Nanobody substitutions against a bacterial DUF4160 domain-containing protein

A glutamate projects from a helix of the target, a bacterial DUF4160 domain-containing protein, and is ringed by valine, alanine, leucine and tyrosine side chains. A 119-residue nanobody is modelled against this helix and a neighbouring strand. All structures and outcomes here come from computer prediction, not from experiment.

Target sequence: MPTLRIDGYKFRFYSSDQLEPQHVHVLRDKNVAKIWLRPVSVQYNRGYRSEELNAILRLTRENQAVLLEAWYGYFSK

Starting nanobody: QVQLVESGGGLVQAGGSLRLSCAASGYKISKSSMGWYRQAPGKERELVAGIFGYIPEPYYADSVKGRFTISRDNAKNTVYLQMNSLKPEDTAVYYCAANFSEDDIKTYWGQGTQVTVSS

Folding the sequences together gives this model.
Amino acid sequence: MPTLRIDGYKFRFYSSDQLEPQHVHVLRDKNVAKIWLRPVSVQYNRGYRSEELNAILRLTRENQAVLLEAWYGYFSK
Amino acid sequence: QVQLVESGGGLVQAGGSLRLSCAASGYKISKSSMGWYRQAPGKERELVAGIFGYIPEPYYADSVKGRFTISRDNAKNTVYLQMNSLKPEDTAVYYCAANFSEDDIKTYWGQGTQVTVSS
Repeated sequence: MPTLRIDGYKFRFYSSDQLEPQHVHVLRDKNVAKIWLRPVSVQYNRGYRSEELNAILRLTRENQAVLLEAWYGYFSK
Repeated sequence: QVQLVESGGGLVQAGGSLRLSCAASGYKISKSSMGWYRQAPGKERELVAGIFGYIPEPYYADSVKGRFTISRDNAKNTVYLQMNSLKPEDTAVYYCAANFSEDDIKTYWGQGTQVTVSS
């Protein structure tokens, strides 16, 4: 499963995600958020404080092109 | 040193067209993810079109699909955004971005170019 590292976070895609709209899991330490990519918004958050989650959303928006390429490259065969 | 320079913004009437250019230096764009983003006052920056290094089909946000076209000229190391049928809602600063990968993803941004669509 591909993982991109951005600004100290792991942006990870799982093989079971193929039937859902484009999204990514953002992991650091024991925290995880599931973030939609079209448009960027939070599906769920486990452990991140609101301020850090907002920073993750900004980071995801700013890197949306490369994240979408990773999604399409992983699931498009 | 990587630099991205946008140009082609301006004032245009609704229904008009503009072509934005993003000239890159210090890096060859042929295999990178690149995108045009926009930010209207008081709104979050959003991806409007993406062109990929390893996937032939570009990405478009639903709000611009059918009206905007992203393209790349590798010989000129430049990415374009052709914007047709412009609407007042398209008014924003448009930014070009490129992603470079080594151990961590790095994103480089241009300075932005203003697009204003009057009714």

Residues are numbered sequentially along each chain, not by an antibody scheme. The binder's CDR1 and CDR2 loops meet the glutamate, target E69, while CDR3 reaches the target strand from L4 to I6. Framework residues lie against target R38 and the helix from R61 to A65. Each step alters the best design so far and is compared with it.

Step 1. Y59->W enlarges a CDR2 aromatic residue that packs against target R38 and L68. The substitution is predicted to be harmless, with no clear gain, and is not kept. Tryptophan retains these contacts and also reaches target Y72, which suggests that either ring can cover this patch.

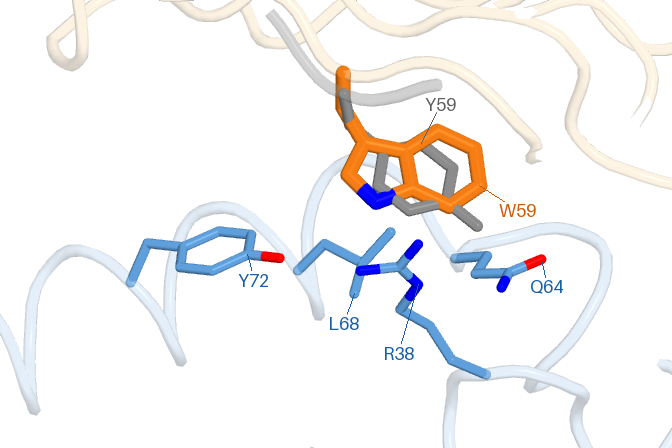
Y59->W beside target R38, L68 and Y72, with the old side chain gray, the new one orange and target residues blue. Only one of the repeated predictions is pictured each time, with dashes for its possible hydrogen bonds; the discussion ignores those that don't recur across predictions.

Step 2. S33->F/Y54->R/D103->W/D104->Y alters all three CDRs. S33 touches target V66 and hydrogen-bonds to E69, as does the backbone of Y54 to that same glutamate. D103 grazes target R5, and D104 forms a salt bridge with it. The combination is predicted to be harmful and is dropped. The model cannot place the variant reliably. Lost polar contacts and added bulk are both plausible causes, but no single substitution can be blamed.

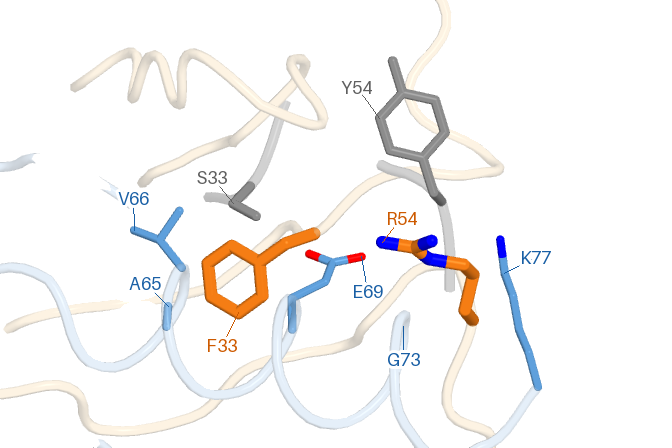
S33->F and Y54->R near target A65, V66, E69 and G73.

Step 3. Y59->R puts a positive charge in place of the ring lying on target R38 and L68. The modelled interface deteriorates sharply, and tyrosine stays. No dependable binding geometry emerges. Arginine probably repels R38 and covers L68 less well than either aromatic residue does.

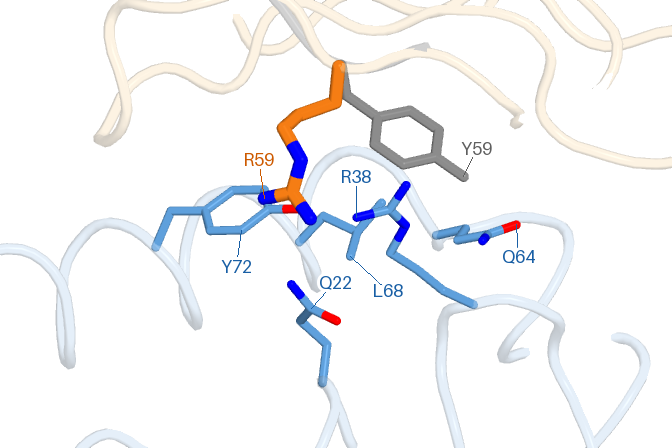
Y59->R, laid onto the earlier design's pose, near target R38, L68 and Y72.

Step 4. S101->R lengthens a CDR3 residue that has no stable contact with the target. The variant comes out ahead in the prediction and becomes the best design so far. Arginine now packs against target V66, perhaps using the hydrocarbon part of its side chain to cover a surface that serine cannot reach.

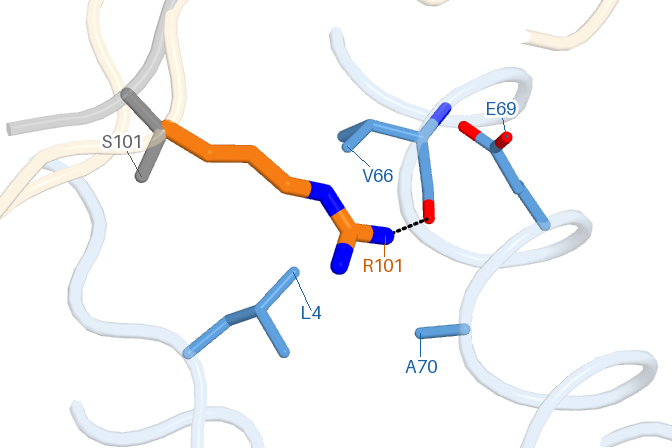
S101->R near target L4, V66, E69 and A70.

Step 5. S33->Y replaces the small CDR1 residue that hydrogen-bonds to target E69. The result is a large predicted loss, so serine remains. The complex is no longer modelled with confidence. Tyrosine also has a hydroxyl, but its ring probably carries that group too far out and crowds the helix.

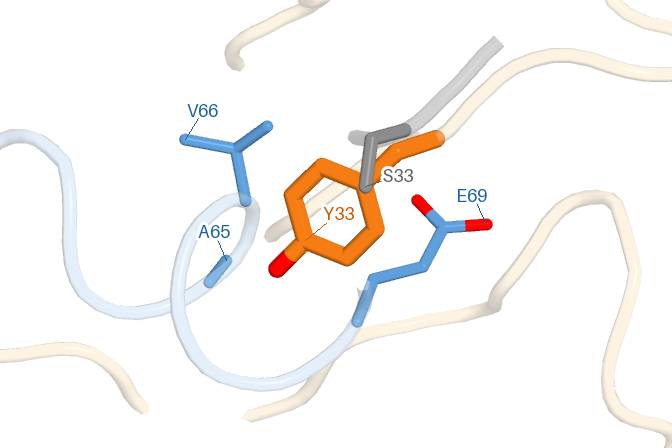
S33->Y facing target A65, V66 and E69.

Step 6. G53->S/N99->Y/D103->N/I105->L changes CDR2 and CDR3. The backbone of G53 hydrogen-bonds to target E69, N99 rests on V66, and D103 only brushes R5. I105 packs against target L4, I6 and V66 and forms a backbone hydrogen bond with R5. The set is expected to hurt badly and is discarded. With no trustworthy placement and several simultaneous changes, the cause stays unresolved.

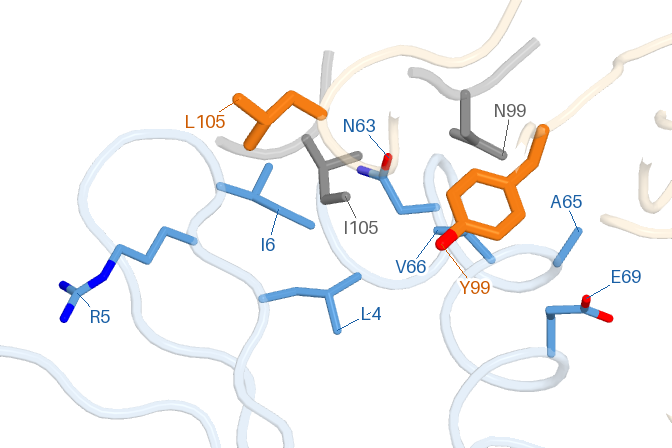
I105->L and N99->Y near target L4, R5, I6 and V66.

Step 7. S33->T adds a methyl group to the CDR1 side chain bonded to target E69. The modelled interface improves, and threonine is carried forward. It keeps the hydrogen bond and packs against target A65, V66 and E69, although binder R101 loses its contact with V66. The methyl seems to fill a small space while leaving the hydroxyl in position.

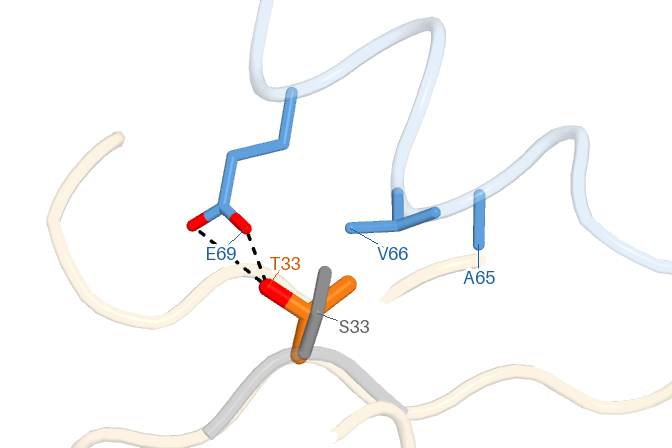
S33->T against target A65, V66 and E69.

Step 8. N99->W places a large ring in CDR3 where asparagine touches target V66. This comes out behind in the prediction and is set aside. Tryptophan hydrogen-bonds to target N63 and packs on N63, A65 and V66, but binder T33 and I105 both lose V66. The backbone partners of binder Y37 also shift, from target A65 to R61 and Q64. The ring appears to win its contacts by displacing its neighbours.

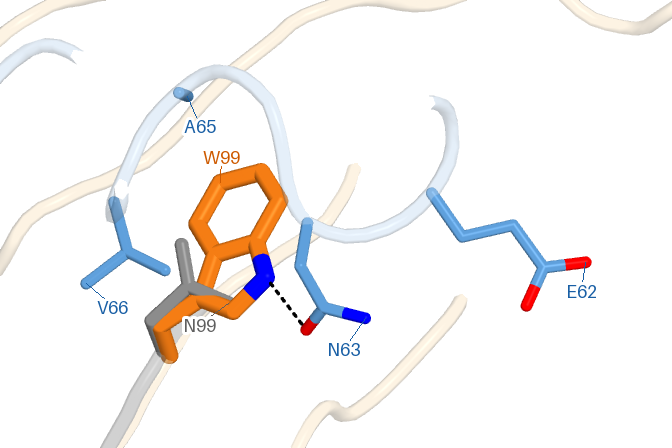
N99->W beside target N63, A65 and V66.

Step 9. I105->V shortens the CDR3 residue that packs against target L4, I6 and V66 and pairs with the R5 backbone. The prediction is essentially unchanged, and isoleucine is retained. Valine holds the strand contacts but gives up V66, and binder D104 stops packing on R5. Binder R101 now touches target L4 and V66, which may compensate.

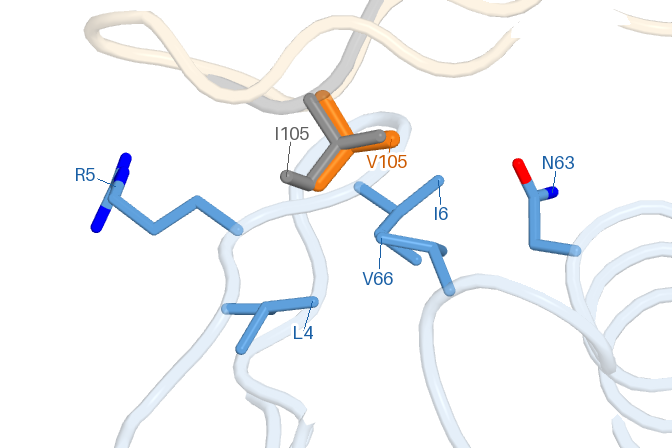
I105->V near target L4, R5, I6 and V66.

Step 10. E57->R reverses the charge of a CDR2 residue with no lasting target contact. It is predicted to be harmless but brings no advantage, so it is not adopted. Arginine finds no steady partner either, and the position is probably too distant for its charge to matter.

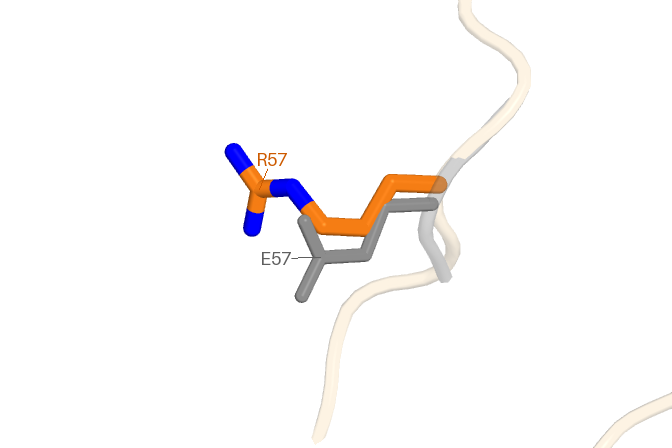
E57->R, with no target residue close enough to be drawn.

Step 11. Y54->R replaces a CDR2 ring that, in the best design so far, packs against target E69 and G73. The modelled interface neither improves nor deteriorates, and tyrosine stays. Arginine loses the packing but hydrogen-bonds to E69 through its backbone, a contact that needs no particular side chain. This suggests that the loss in step 2 involved the other substitutions.

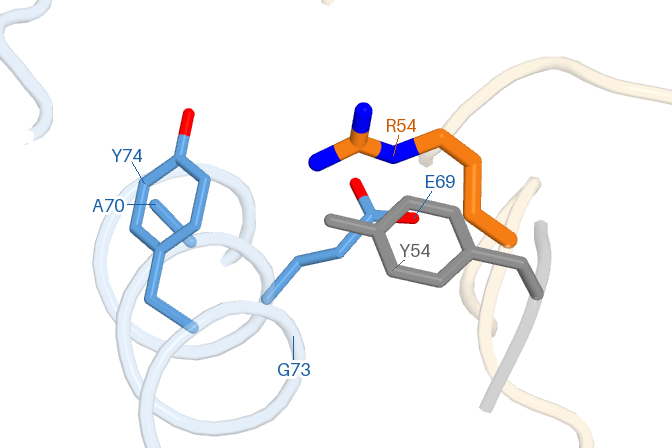
Y54->R near target E69, A70 and G73.

Step 12. I55->K introduces a charge into CDR2 where isoleucine packs against target E69 and Y72. A predicted loss follows, and the substitution is rejected. Lysine touches Y72 but forms no salt bridge with E69 and no longer packs on it. A new hydrogen bond from the binder D103 backbone to target R5 does not make up the difference. A branched hydrophobic group seems to fit here better than a flexible, charged one.

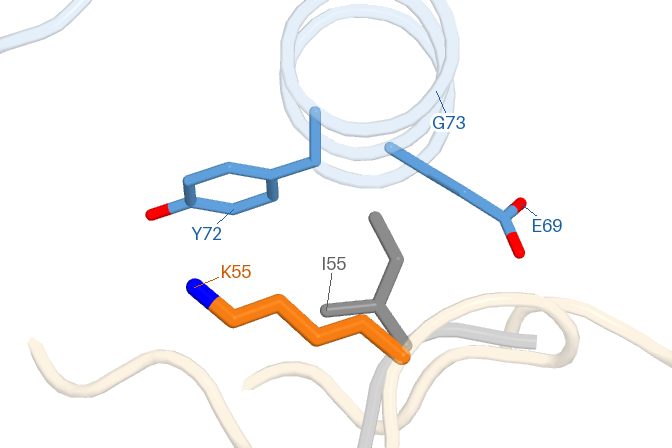
I55->K beside target E69, Y72 and G73.

Step 13. T33->G removes the side chain that packs on target A65, V66 and E69 and hydrogen-bonds to E69. The variant falls far behind in the prediction, and threonine is kept. Glycine makes only glancing contact with E69, although binder F52 gains target L68 and binder I55 gains G73. Together with steps 5 and 7, this points to a need for a small side chain bearing a hydroxyl.

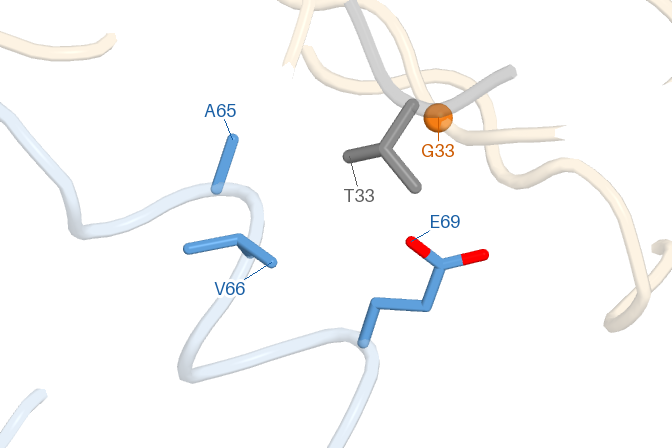
T33->G opposite target A65, V66 and E69.

Step 14. F52->Y adds a hydroxyl to the CDR2 ring lying against target E69 and Y72. The substitution is expected to hurt and is not kept. Tyrosine still touches E69 but loses Y72, possibly because the ring must shift to accommodate a polar group in a mostly nonpolar space.

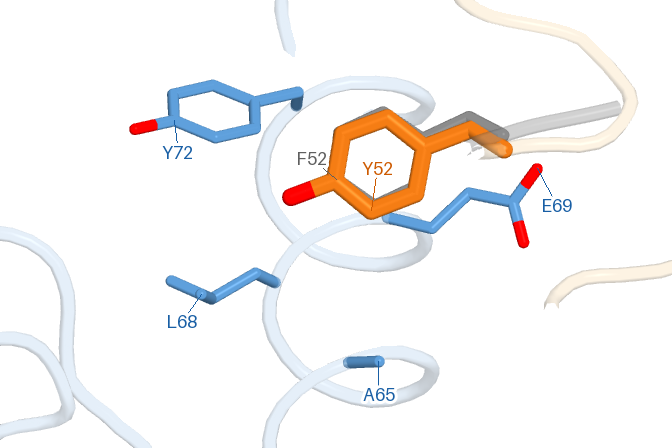
F52->Y among target A65, L68, E69 and Y72.

Step 15. D104->E extends the CDR3 acid that packs on target R5 and forms a salt bridge with it. The predicted effect is neutral, so aspartate remains. Glutamate still packs on R5 but trades the salt bridge for a hydrogen bond to the target D7 backbone. That particular ion pair therefore appears replaceable.

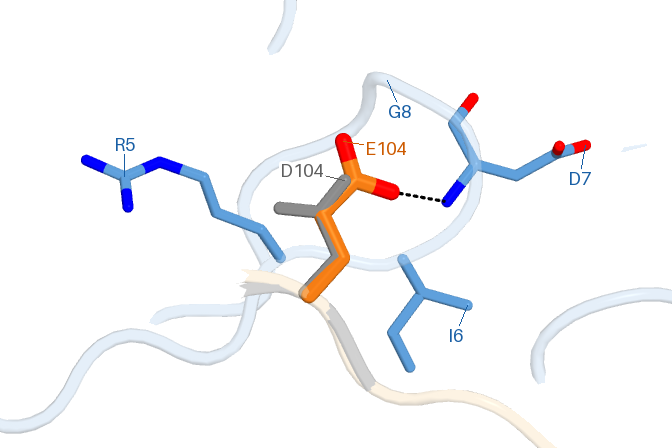
D104->E beside target R5, I6 and D7.

Step 16. F52->E exchanges the ring on target E69 and Y72 for an acid. This is predicted to be very harmful, and phenylalanine stays. The model finds no convincing arrangement of the complex. As with tyrosine, polarity seems unwelcome here, and glutamate probably adds repulsion from E69 to the loss of aromatic packing.

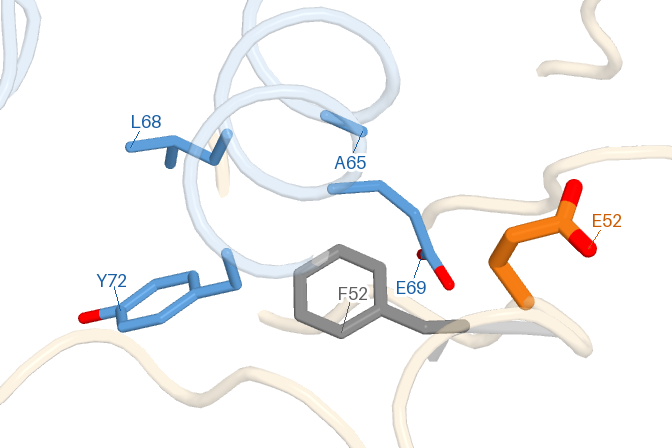
F52->E near target A65, L68, E69 and Y72.

Step 17. P56->G/P58->L/N99->S/I105->V replaces two CDR2 prolines that make no steady target contact and shortens two CDR3 residues. N99 touches target V66, while I105 touches L4, I6 and V66 and pairs with the R5 backbone. The combination yields a predicted gain and is carried forward. G56 and L58 still lack stable contacts, S99 keeps V66, and V105 holds the strand but not V66. Binder F52 gains target A65 and L68, and the L47 backbone hydrogen-bonds to Q64. Binder Y37 loses target E62, and D104 loses its packing on R5. Removing the prolines may let CDR2 settle against the helix, but no substitution can take individual credit, and I105->V alone is neutral in step 9.

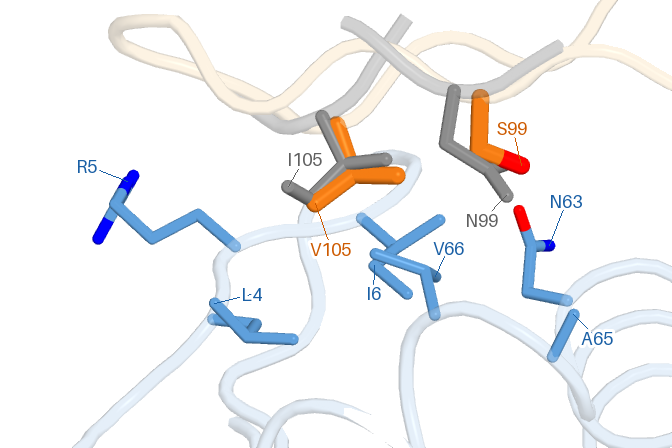
I105->V and N99->S near target L4, R5, I6 and V66.

The best design overall carries S33->T/P56->G/P58->L/N99->S/S101->R/I105->V. Its interface is modelled with confidence, and it comes out far ahead of the starting nanobody in the prediction.

Final nanobody: QVQLVESGGGLVQAGGSLRLSCAASGYKISKSTMGWYRQAPGKERELVAGIFGYIGELYYADSVKGRFTISRDNAKNTVYLQMNSLKPEDTAVYYCAASFREDDVKTYWGQGTQVTVSS

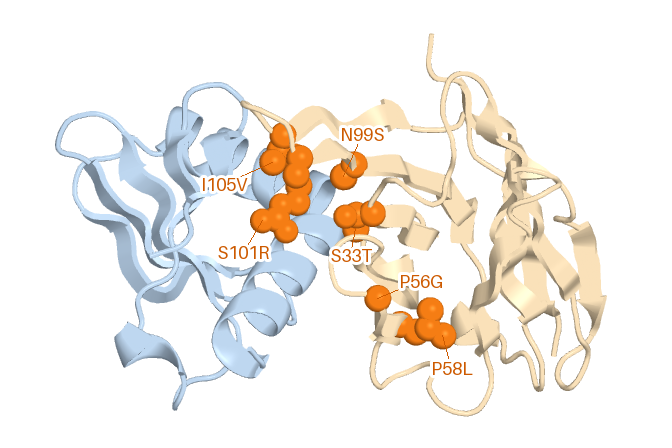
The final complex, with the target pale blue, the binder pale orange and side chains that differ from the start as orange spheres.

The predictions favor a binder that surrounds target E69 with hydrogen bonds and close packing. Threonine at binder position 33 supplies both, and the backbone of residues 53 to 55 adds further hydrogen bonds. The nearby helix face favors phenylalanine at 52 and isoleucine at 55, while an aromatic residue at 59 suits target R38 and L68. In CDR3, the predictions favor a compact residue at 99 and arginine at 101 beside target V66, with isoleucine or valine at 105 against the strand. Positions 54, 57 and 104 tolerate the single substitutions tried. The framework salt bridges, binder E44 to target R61 and binder D62 to target R38, appear in both the starting and final designs but are untested. The changes to avoid are a large ring or glycine at 33, tryptophan at 99, a polar group at 52, and a positive charge at 55 or 59.